A lone histidine, flanked by nonpolar side chains on a helix, marks the site examined here on a PRD domain-containing protein from Collinsella. The site spans several helices and neighboring loops, with acidic residues and glutamines around its hydrophobic patches. The binder is a 126-residue nanobody (VHH). All structures are computed, and each effect is called from how a model rates the predicted interface, with nothing measured in a laboratory.

Target sequence, possibly one domain of the protein: MFSALELKSRCDAAADASEEELAEYEAVSKRYEQLALPHMDDQSDLMFSNHVFCLIRRIGSGEYVDEMPEEFFSEVSRPARDGAYDLLSNLFAAHGEEPNSTEVLMLATHLEVAMQLTK

Starting nanobody: QVQLVESGGGLVQAGDSLRLSCAASGRTFSTAIMGWFRQALGKEREFVAVINIYVDIIYYTDSVKGRFTISRDNAKNTVYLQMNSLKPEDTAVYYCARTDRLIIRNLRDPDEYDYWGQGTQVTVSS

Predicted structure:
């Protein structure tokens, strides 16, 4: 994942990020390293980093995505789903919540695509 | 049943721009993977660009990066390919492709896509 500094310079959505938003983003970025999640190329890192920032903004505004049908969850591997859940658990817990299942699926889809591209 | 219709091809000069459209019919556009492939005369079909619409993941082949832009309009069930700074080597039949899976093993492999348009010719003269 990008550092908070790289995020702010590379992602237009983050240009007006608050200090709190950047602090939450940085915590997720550090947890990514702690969990030994896959190394991503620059383009995958950019898209993943932008997605995490937009998720932080959705949590702050209370605007969660709708639940997806169960059939889509089986298309994404258990390691990718578990990795996404573990990455987001502290972020959601800081807001008194469990990770939203569709938000976990969206992030797990990013991880799955990145893992397939690095092969 | 999903049907894909490409439009916007034509004959242009090097340096010109074109915008291709791929209108999709059928179910659920918002969770599709859609892409553009091209086939020049005497060559195999090659990957150009793809969008995973659910997560907004976009990839391009190296030769078009910075010149081509893939985008979507969910209200119109349409994917676009904006082609700028066109070169004679961009001359090909351009095909729209779609799969309704969230994940495919190789985004660049034509065999991963279930639905194909009939193609639109792009010809770039020098």
């Amino acid at each position: 994942m990008f550092s908070a500094l790289e995020l702010k310079s590379r992602c237009d959505a983050a240009a007006d990020a608050s200090e709190e938003e950047l602090a939450e983003y940085e915590a997720v970025s550090k947890r990514y390293e702690q969990l030994a999640l896959p190394h991503m190329d620059d383009q995958s890192d950019l898209m993943f980093s932008n997605h995490v920032f937009c998720l932080i903004r959705r949590i702050g505004s209370g605007e969660y995505v709708d639940e997806m049908p169960e059939e889509f969850f089986s298309e994404v591997s258990r390691p990718a789903r578990d990795g996404a859940y573990d990455l987001l658990s502290n972020l959601f817990a800081a807001h008194g919540e469990e990770p939203n299942s569709t938000e976990v699926l969206m992030l797990a889809t990013h991880l799955e695509v990145a893992m397939q591209l690095t092969k | 049943q999903v049907q894909l219709v490409e439009s916007g091809g034509g004959l242009v000069q090097a340096g010109d721009s074109l915008r291709l459209s791929c209108a999709a019919s059928g179910r659920t556009f918002s969770t599709a993977i859609m892409g553009w492939f091209r086939q020049a005369l005497g060559k195999e079909r090659e990957f150009v660009a793809v969008i995973n619409i659910y997560v907004d993941i976009i990839y391009y082949t190296d030769s078009v990066k910075g010149r081509f832009t893939i985008s979507r309009d969910n209200a119109k069930n349409t994917v676009y390919l904006q082609m700028n700074s066109l070169k004679p080597e961009d001359t090909a039949v351009y095909y729209c492709a779609r799969t309704d899976r969230l994940i495919i093993r190789n985004l660049r492999d034509p065999d991963e896509y279930d639905y194909w348009g009939q193609g639109t010719q792009v010809t770039v003269s020098s």

Numbering runs sequentially along each chain and follows no antibody scheme. Each mutant is made from, and compared with, the template, meaning the best design so far.

In the starting design, T31 of CDR1 rests on target M68 and F72. In CDR2, Y54 meets target M68, L105 and M106, V55 and I57 lie around target H110, and Y59 covers target L117. The backbone of binder I58 hydrogen-bonds to target Q43. In CDR3, L102 contacts target F72, E75 and L105, and I103 lies against target T109 and E112.

T31->M, in CDR1, is computed to be neutral. The threonine touches both M68 and F72 of the target, whereas the longer methionine keeps only M68. The contact with F72 therefore seems dispensable at this position, and the template keeps threonine.

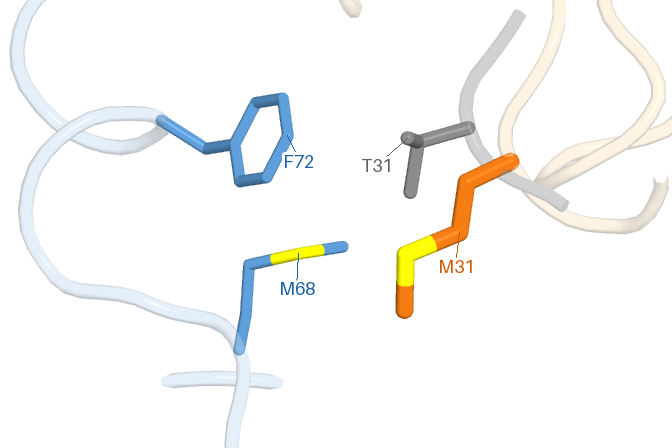
T31->M beside target M68 and F72, with the old side chain in gray, the new one in orange and target residues in blue. In every panel, a dashed line is a polar contact in that particular model; the description keeps to bonds found in a majority of the models.

For I104->Y, in CDR3, the predicted effect is negligible. The isoleucine only grazes target Q116, while the tyrosine settles against target V113. The starting interface apparently has room for the ring but gains little from it, and the substitution is not kept.

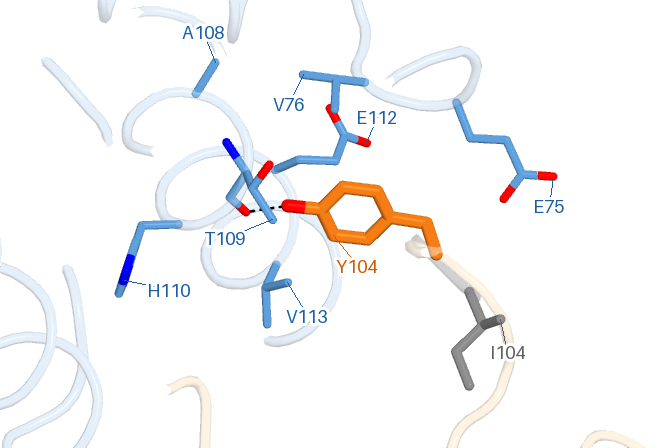
I104->Y with target E75, V76, T109, E112 and V113 among the residues shown.

N52->L, in CDR2, is expected to help greatly. The asparagine makes marginal contact with target T109, and the leucine equally marginal contact with target V113. Elsewhere, binder L107 gains target L117, while binder Y54 leaves target L105 and the backbone of binder I58 loses its hydrogen bond to target Q43. Direct contacts do not explain so large an effect. A nonpolar side chain may suit the space near V113 better than an amide, or may help seat the binder's loops. This mutant becomes the template.

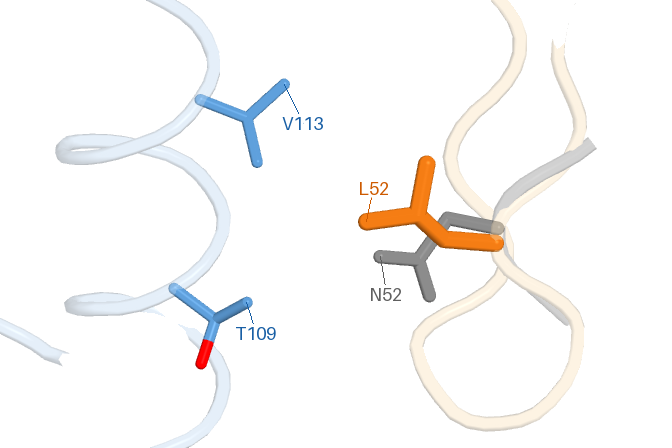
N52->L near target T109 and V113.

The predicted effect of V55->T, also in CDR2, is negative. The valine sits against target M106 and T109, and its backbone hydrogen-bonds to target H110. With threonine the pose shifts: the residue keeps M106, but now meets target V65 and bonds through its backbone to target R58. Binder I57 loses target H110 and V113. Replacing a methyl group with a hydroxyl probably spoils a close nonpolar fit, so valine stays.

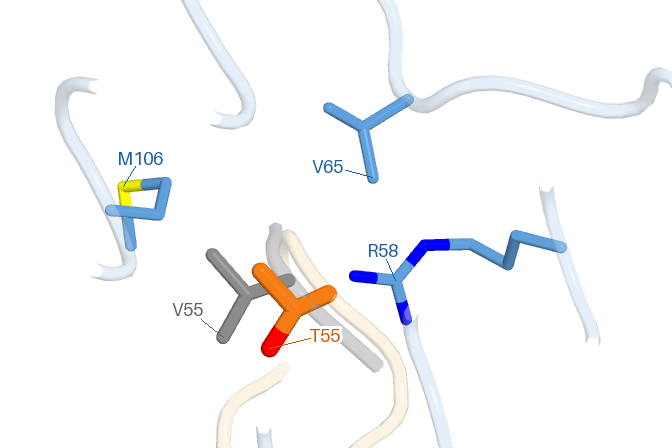
V55->T with target R58, V65 and M106, the template laid onto the new pose.

Y54->R, in CDR2, is computed to be favorable. The tyrosine hydrogen-bonds to the backbone of target D66 and contacts target M68, F72 and M106. Arginine retains the bond and M68 but gives up the other contacts. Binder L102 gains target M68 and L105, and binder I103 gains target V76, although V55 loses its backbone bond to target H110. A flexible, positive hydrogen-bond donor plausibly suits the acidic loop bearing target D66 and E67, though no salt bridge is seen. The template now carries N52->L + Y54->R.

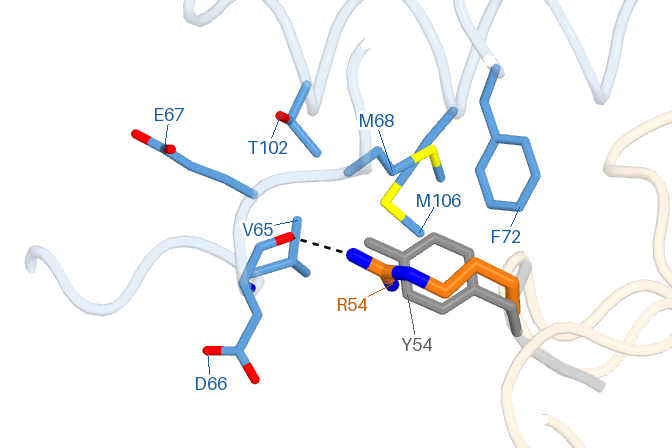
Y54->R with target D66, E67, M68, F72 and M106 among the residues shown.

I58->L is expected to make little difference. The isoleucine, in CDR2, just brushes target M47, and the leucine brushes both M47 and Q43. Either isomer appears adequate at so peripheral a position, and the template is unchanged.

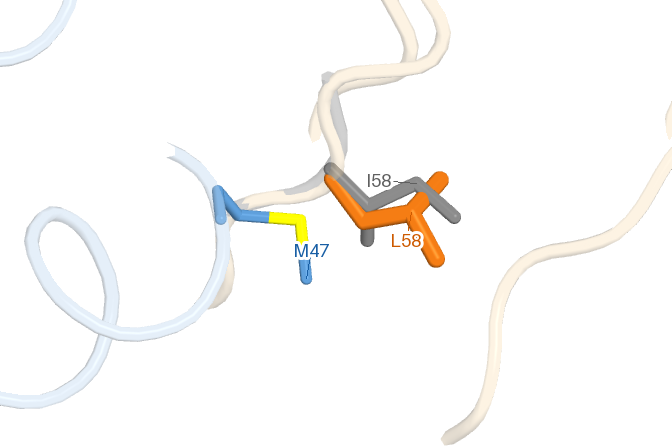
I58->L next to target M47.

R101->N, in CDR3, has a strongly negative predicted effect. The arginine lies against target E75, whereas the shorter, uncharged asparagine holds no lasting contact. The pose moves, taking binder V55 from target T109 toward target R58, and binder I57 from target H110 and V113 to target H51 and C54. Arginine's reach and charge beside the glutamate may help hold the whole binder in register, and it is retained.

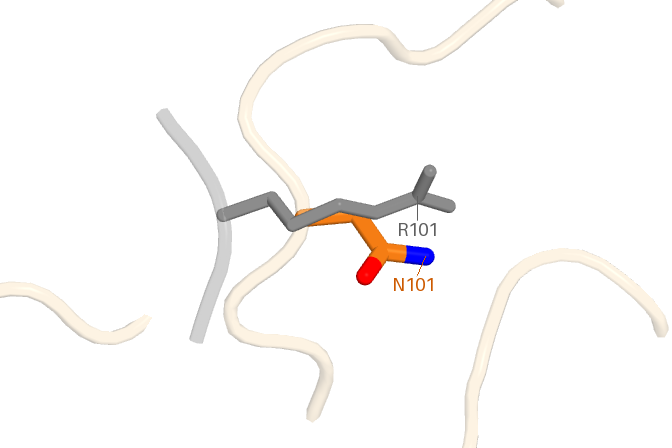
R101->N with the template laid onto the new pose and no target residue close enough to draw.

R101->V is computed to be highly unfavorable. In place of the arginine's contact with target E75, valine only skims E75 and F72. Binder I103 loses target V76, and binder Y59 loses its contact with target D41 and its bond to the backbone of target L117. A polar and a nonpolar replacement both fall short, which suggests that the position needs length, positive charge or both. R101 stays.

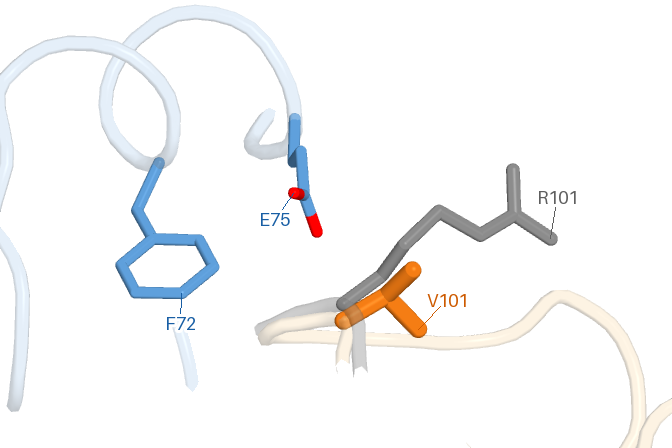
R101->V near target F72 and E75.

I103->L, in CDR3, is expected to hurt. Both isomers contact target E75, V76 and E112, so the difference appears next door: binder L102 loses target M68 and L105, along with its backbone hydrogen bond to E75. The beta-branched isoleucine may hold this stretch of the loop in a shape that presents L102 to the target. The template keeps it.

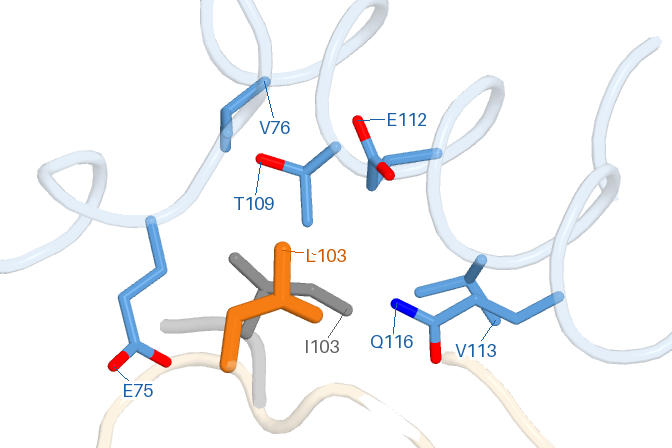
I103->L with target E75, V76 and E112 among the residues shown.

For R108->N, further along CDR3, the predicted effect is negative. The arginine lies on target L117 and hydrogen-bonds to the backbone of target Q116 and L117, despite the nearby like charge of target K119. Asparagine makes only a glancing contact with target Q43. The pose shifts, and binder V55 and I57 lose target T109, H110 and V113. Arginine probably caps the exposed carbonyls at the end of the helix, a benefit that seems to outweigh any repulsion, and it remains in place.

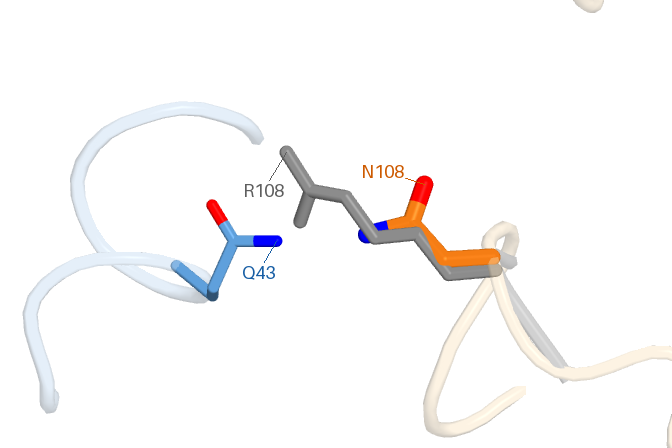
R108->N near target Q43, the template laid onto the new pose.

R54->I is expected to hurt severely. Isoleucine keeps the contact with target M68 but cannot replace the arginine's hydrogen bond to the backbone of target D66. Binder V55 regains its bond to target H110, while binder Y59 trades its bonds to target D41 and L117 for one to target S44. Tyrosine and arginine both reach the D66 backbone, so a long donor appears to matter more here than nonpolar contact alone. Arginine is kept.

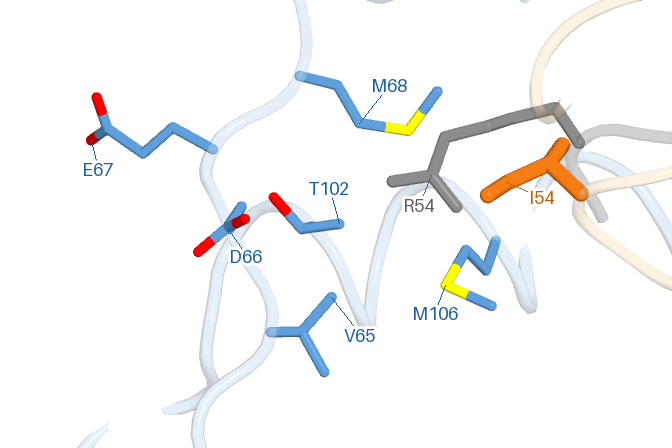
R54->I with target D66, E67, M68 and M106 among the residues shown.

D100->V, in CDR3, is computed to be strongly unfavorable. The aspartate is only just in reach of target F72, and the valine has no persistent target contact. Binder L102 nevertheless loses target M68 and its backbone bond to target E75, and binder Y59 loses its bond to target L117. The aspartate's own contact cannot account for this, and it may instead support the conformation of CDR3. It stays in the template.

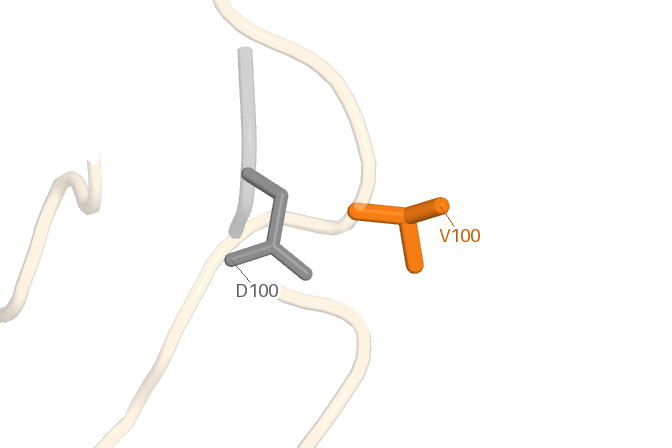
D100->V with the template laid onto the new pose and no target residue near enough to show.

The predicted effect of V55->I is large and negative. The valine contacts target M106 and T109. Isoleucine keeps M106 but exchanges T109 for target H51, and its backbone bonds to target R58, as threonine's does. Binder I57 loses target V113, and binder Y59 loses target D41. Since both added polarity and added bulk displace this residue, the spot seems to call for a small nonpolar side chain, and valine is retained.

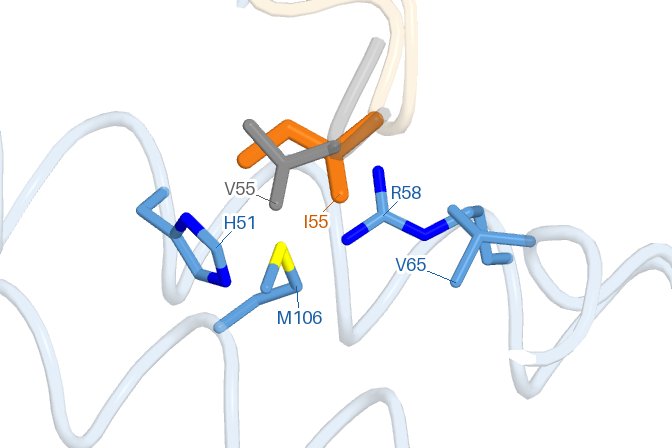
V55->I with target H51, R58, V65 and M106, the template laid onto the new pose.

R105->Y, in the binder's CDR3, is expected to hurt considerably. The arginine hydrogen-bonds through its backbone to target Q116, which the tyrosine scarcely reaches. Binder Y59 again swaps target D41 and L117 bonds for one to target S44. Because the bond lost at position 105 belongs to the main chain, the ring presumably acts by altering how the loop lies. The substitution is dropped.

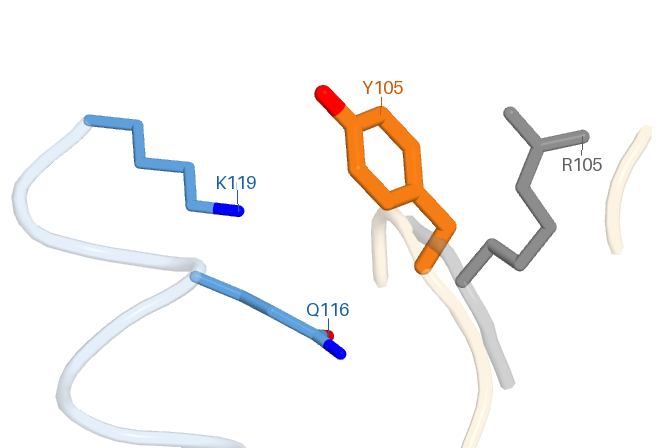
R105->Y beside target Q116 and K119.

Y59->I, in CDR2, is computed to be about neutral. The tyrosine contacts target D41, Q43 and L117, and hydrogen-bonds to D41 and the L117 backbone. Isoleucine forms neither bond, resting instead on target V113 and L117. Binder I57 gains target M47 and binder I103 gains target T109, while binder Y60 loses its backbone bond to target Q43 and binder L107 loses packing against target Q116 and L117. New nonpolar contacts may offset these losses. The result also suggests that the loss of Y59's bonds in other mutants is more a sign of a disturbed interface than its cause. The template keeps tyrosine.

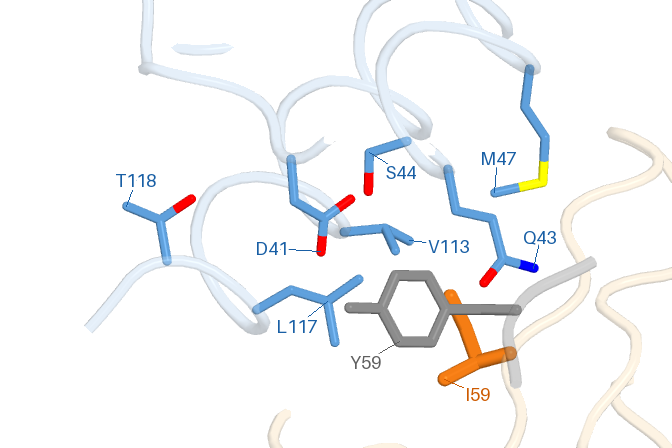
Y59->I with target D41, Q43, V113 and L117 among the residues shown.

I104->Y, made this time on the N52->L + Y54->R template, has a strongly negative predicted effect. The isoleucine's backbone now hydrogen-bonds to target Q116, whereas the tyrosine only grazes target Q116 and K119. The pose changes, and binder Y59 loses its bonds to target D41 and L117. The same substitution is neutral in the starting design, where there is no Q116 bond to lose, so tolerance of the ring seems to depend on how CDR3 is seated. Isoleucine stays.

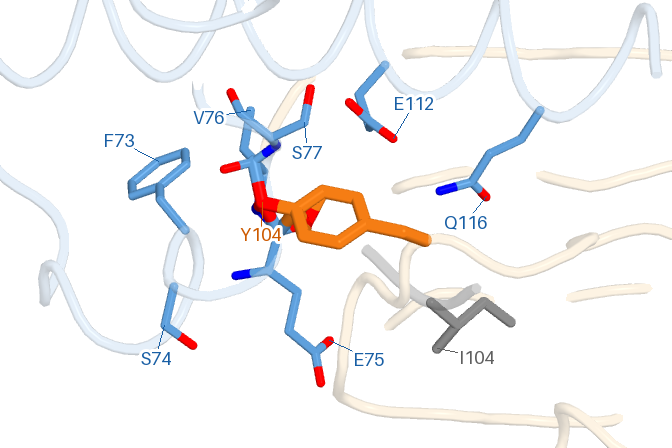
I104->Y with target E75, V76, E112 and Q116 among the residues shown, the template laid onto the new pose.

D100->L is computed to be very unfavorable. Like valine, leucine gives up the aspartate's faint contact with target F72 and finds no stable partner. Binder Y59 moves from target D41 toward target S44 and V113. Both nonpolar replacements fit the idea that the carboxylate organizes the arginine-rich CDR3, although the interface contacts cannot establish this. D100 is kept.

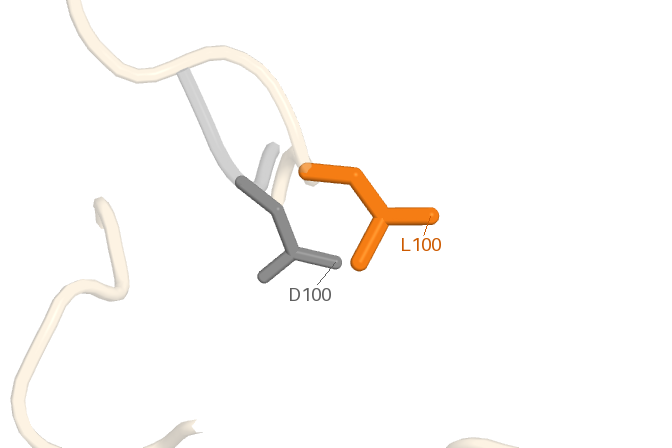
D100->L, with no target residue close enough to draw.

L107->V, in CDR3, is expected to hurt substantially. The leucine contacts target V113, Q116 and L117, and its backbone hydrogen-bonds to Q116. Valine maintains none of this. Binder I103 picks up target V113, but binder Y59 loses its bonds to target D41 and L117. The shorter, beta-branched side chain probably cannot reach the helix while leaving the backbone placed for Q116, and leucine is retained.

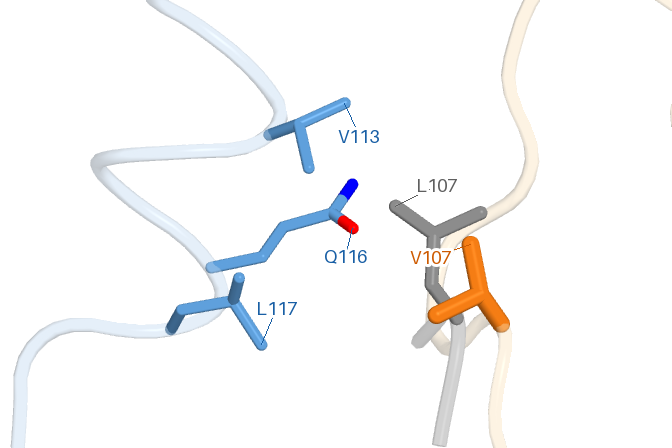
L107->V with target V113, Q116 and L117.

The best design overall is N52->L + Y54->R. It is computed to be far more favorable than the starting nanobody, and its interface is predicted with confidence.

Final sequence: QVQLVESGGGLVQAGDSLRLSCAASGRTFSTAIMGWFRQALGKEREFVAVILIRVDIIYYTDSVKGRFTISRDNAKNTVYLQMNSLKPEDTAVYYCARTDRLIIRNLRDPDEYDYWGQGTQVTVSS

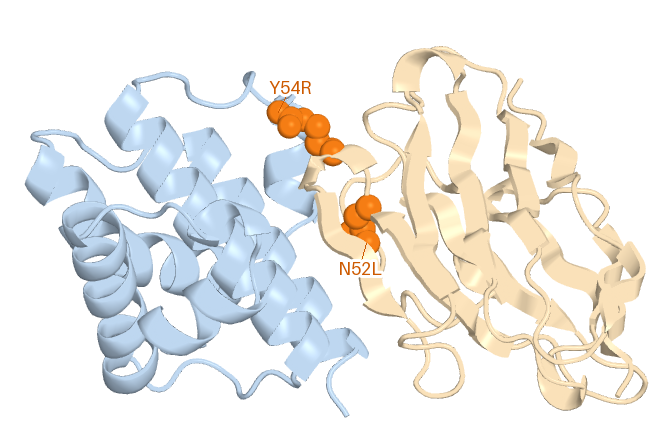
The final complex, with the target in pale blue, the binder in pale orange and the side chains that differ from the start as orange spheres.

The predictions favor a binder that follows the target helix from M106 to L117 with well-sized aliphatic side chains. These are valine at binder position 55 against target M106 and T109, and leucine at 107 against target V113 and L117. Leucine is also strongly preferred to asparagine at 52, despite little direct contact. Isoleucine is preferred at 103, apparently to support binder L102 on target M68, F72 and L105. Binder I57, L102 and the framework contacts, including a salt bridge from binder D62 to target K119, form part of the interface but are not tested by substitution.

At the edges of the site, the predictions favor arginines: binder R54 at the backbone of target D66, R101 beside target E75, and R108 at the end of the helix. They also favor keeping binder D100 and a CDR3 shape that offers the backbones of I104, R105 and L107 to target Q116. Positions 31, 58 and 59 tolerate the nonpolar replacements tried, with no predicted gain. The changes to avoid are shorter, uncharged residues in place of R54, R101 or R108, added bulk or polarity at 55, a nonpolar residue at 100, a shorter side chain at 107, and tyrosine at 104 or 105 once the loop is engaged with target Q116.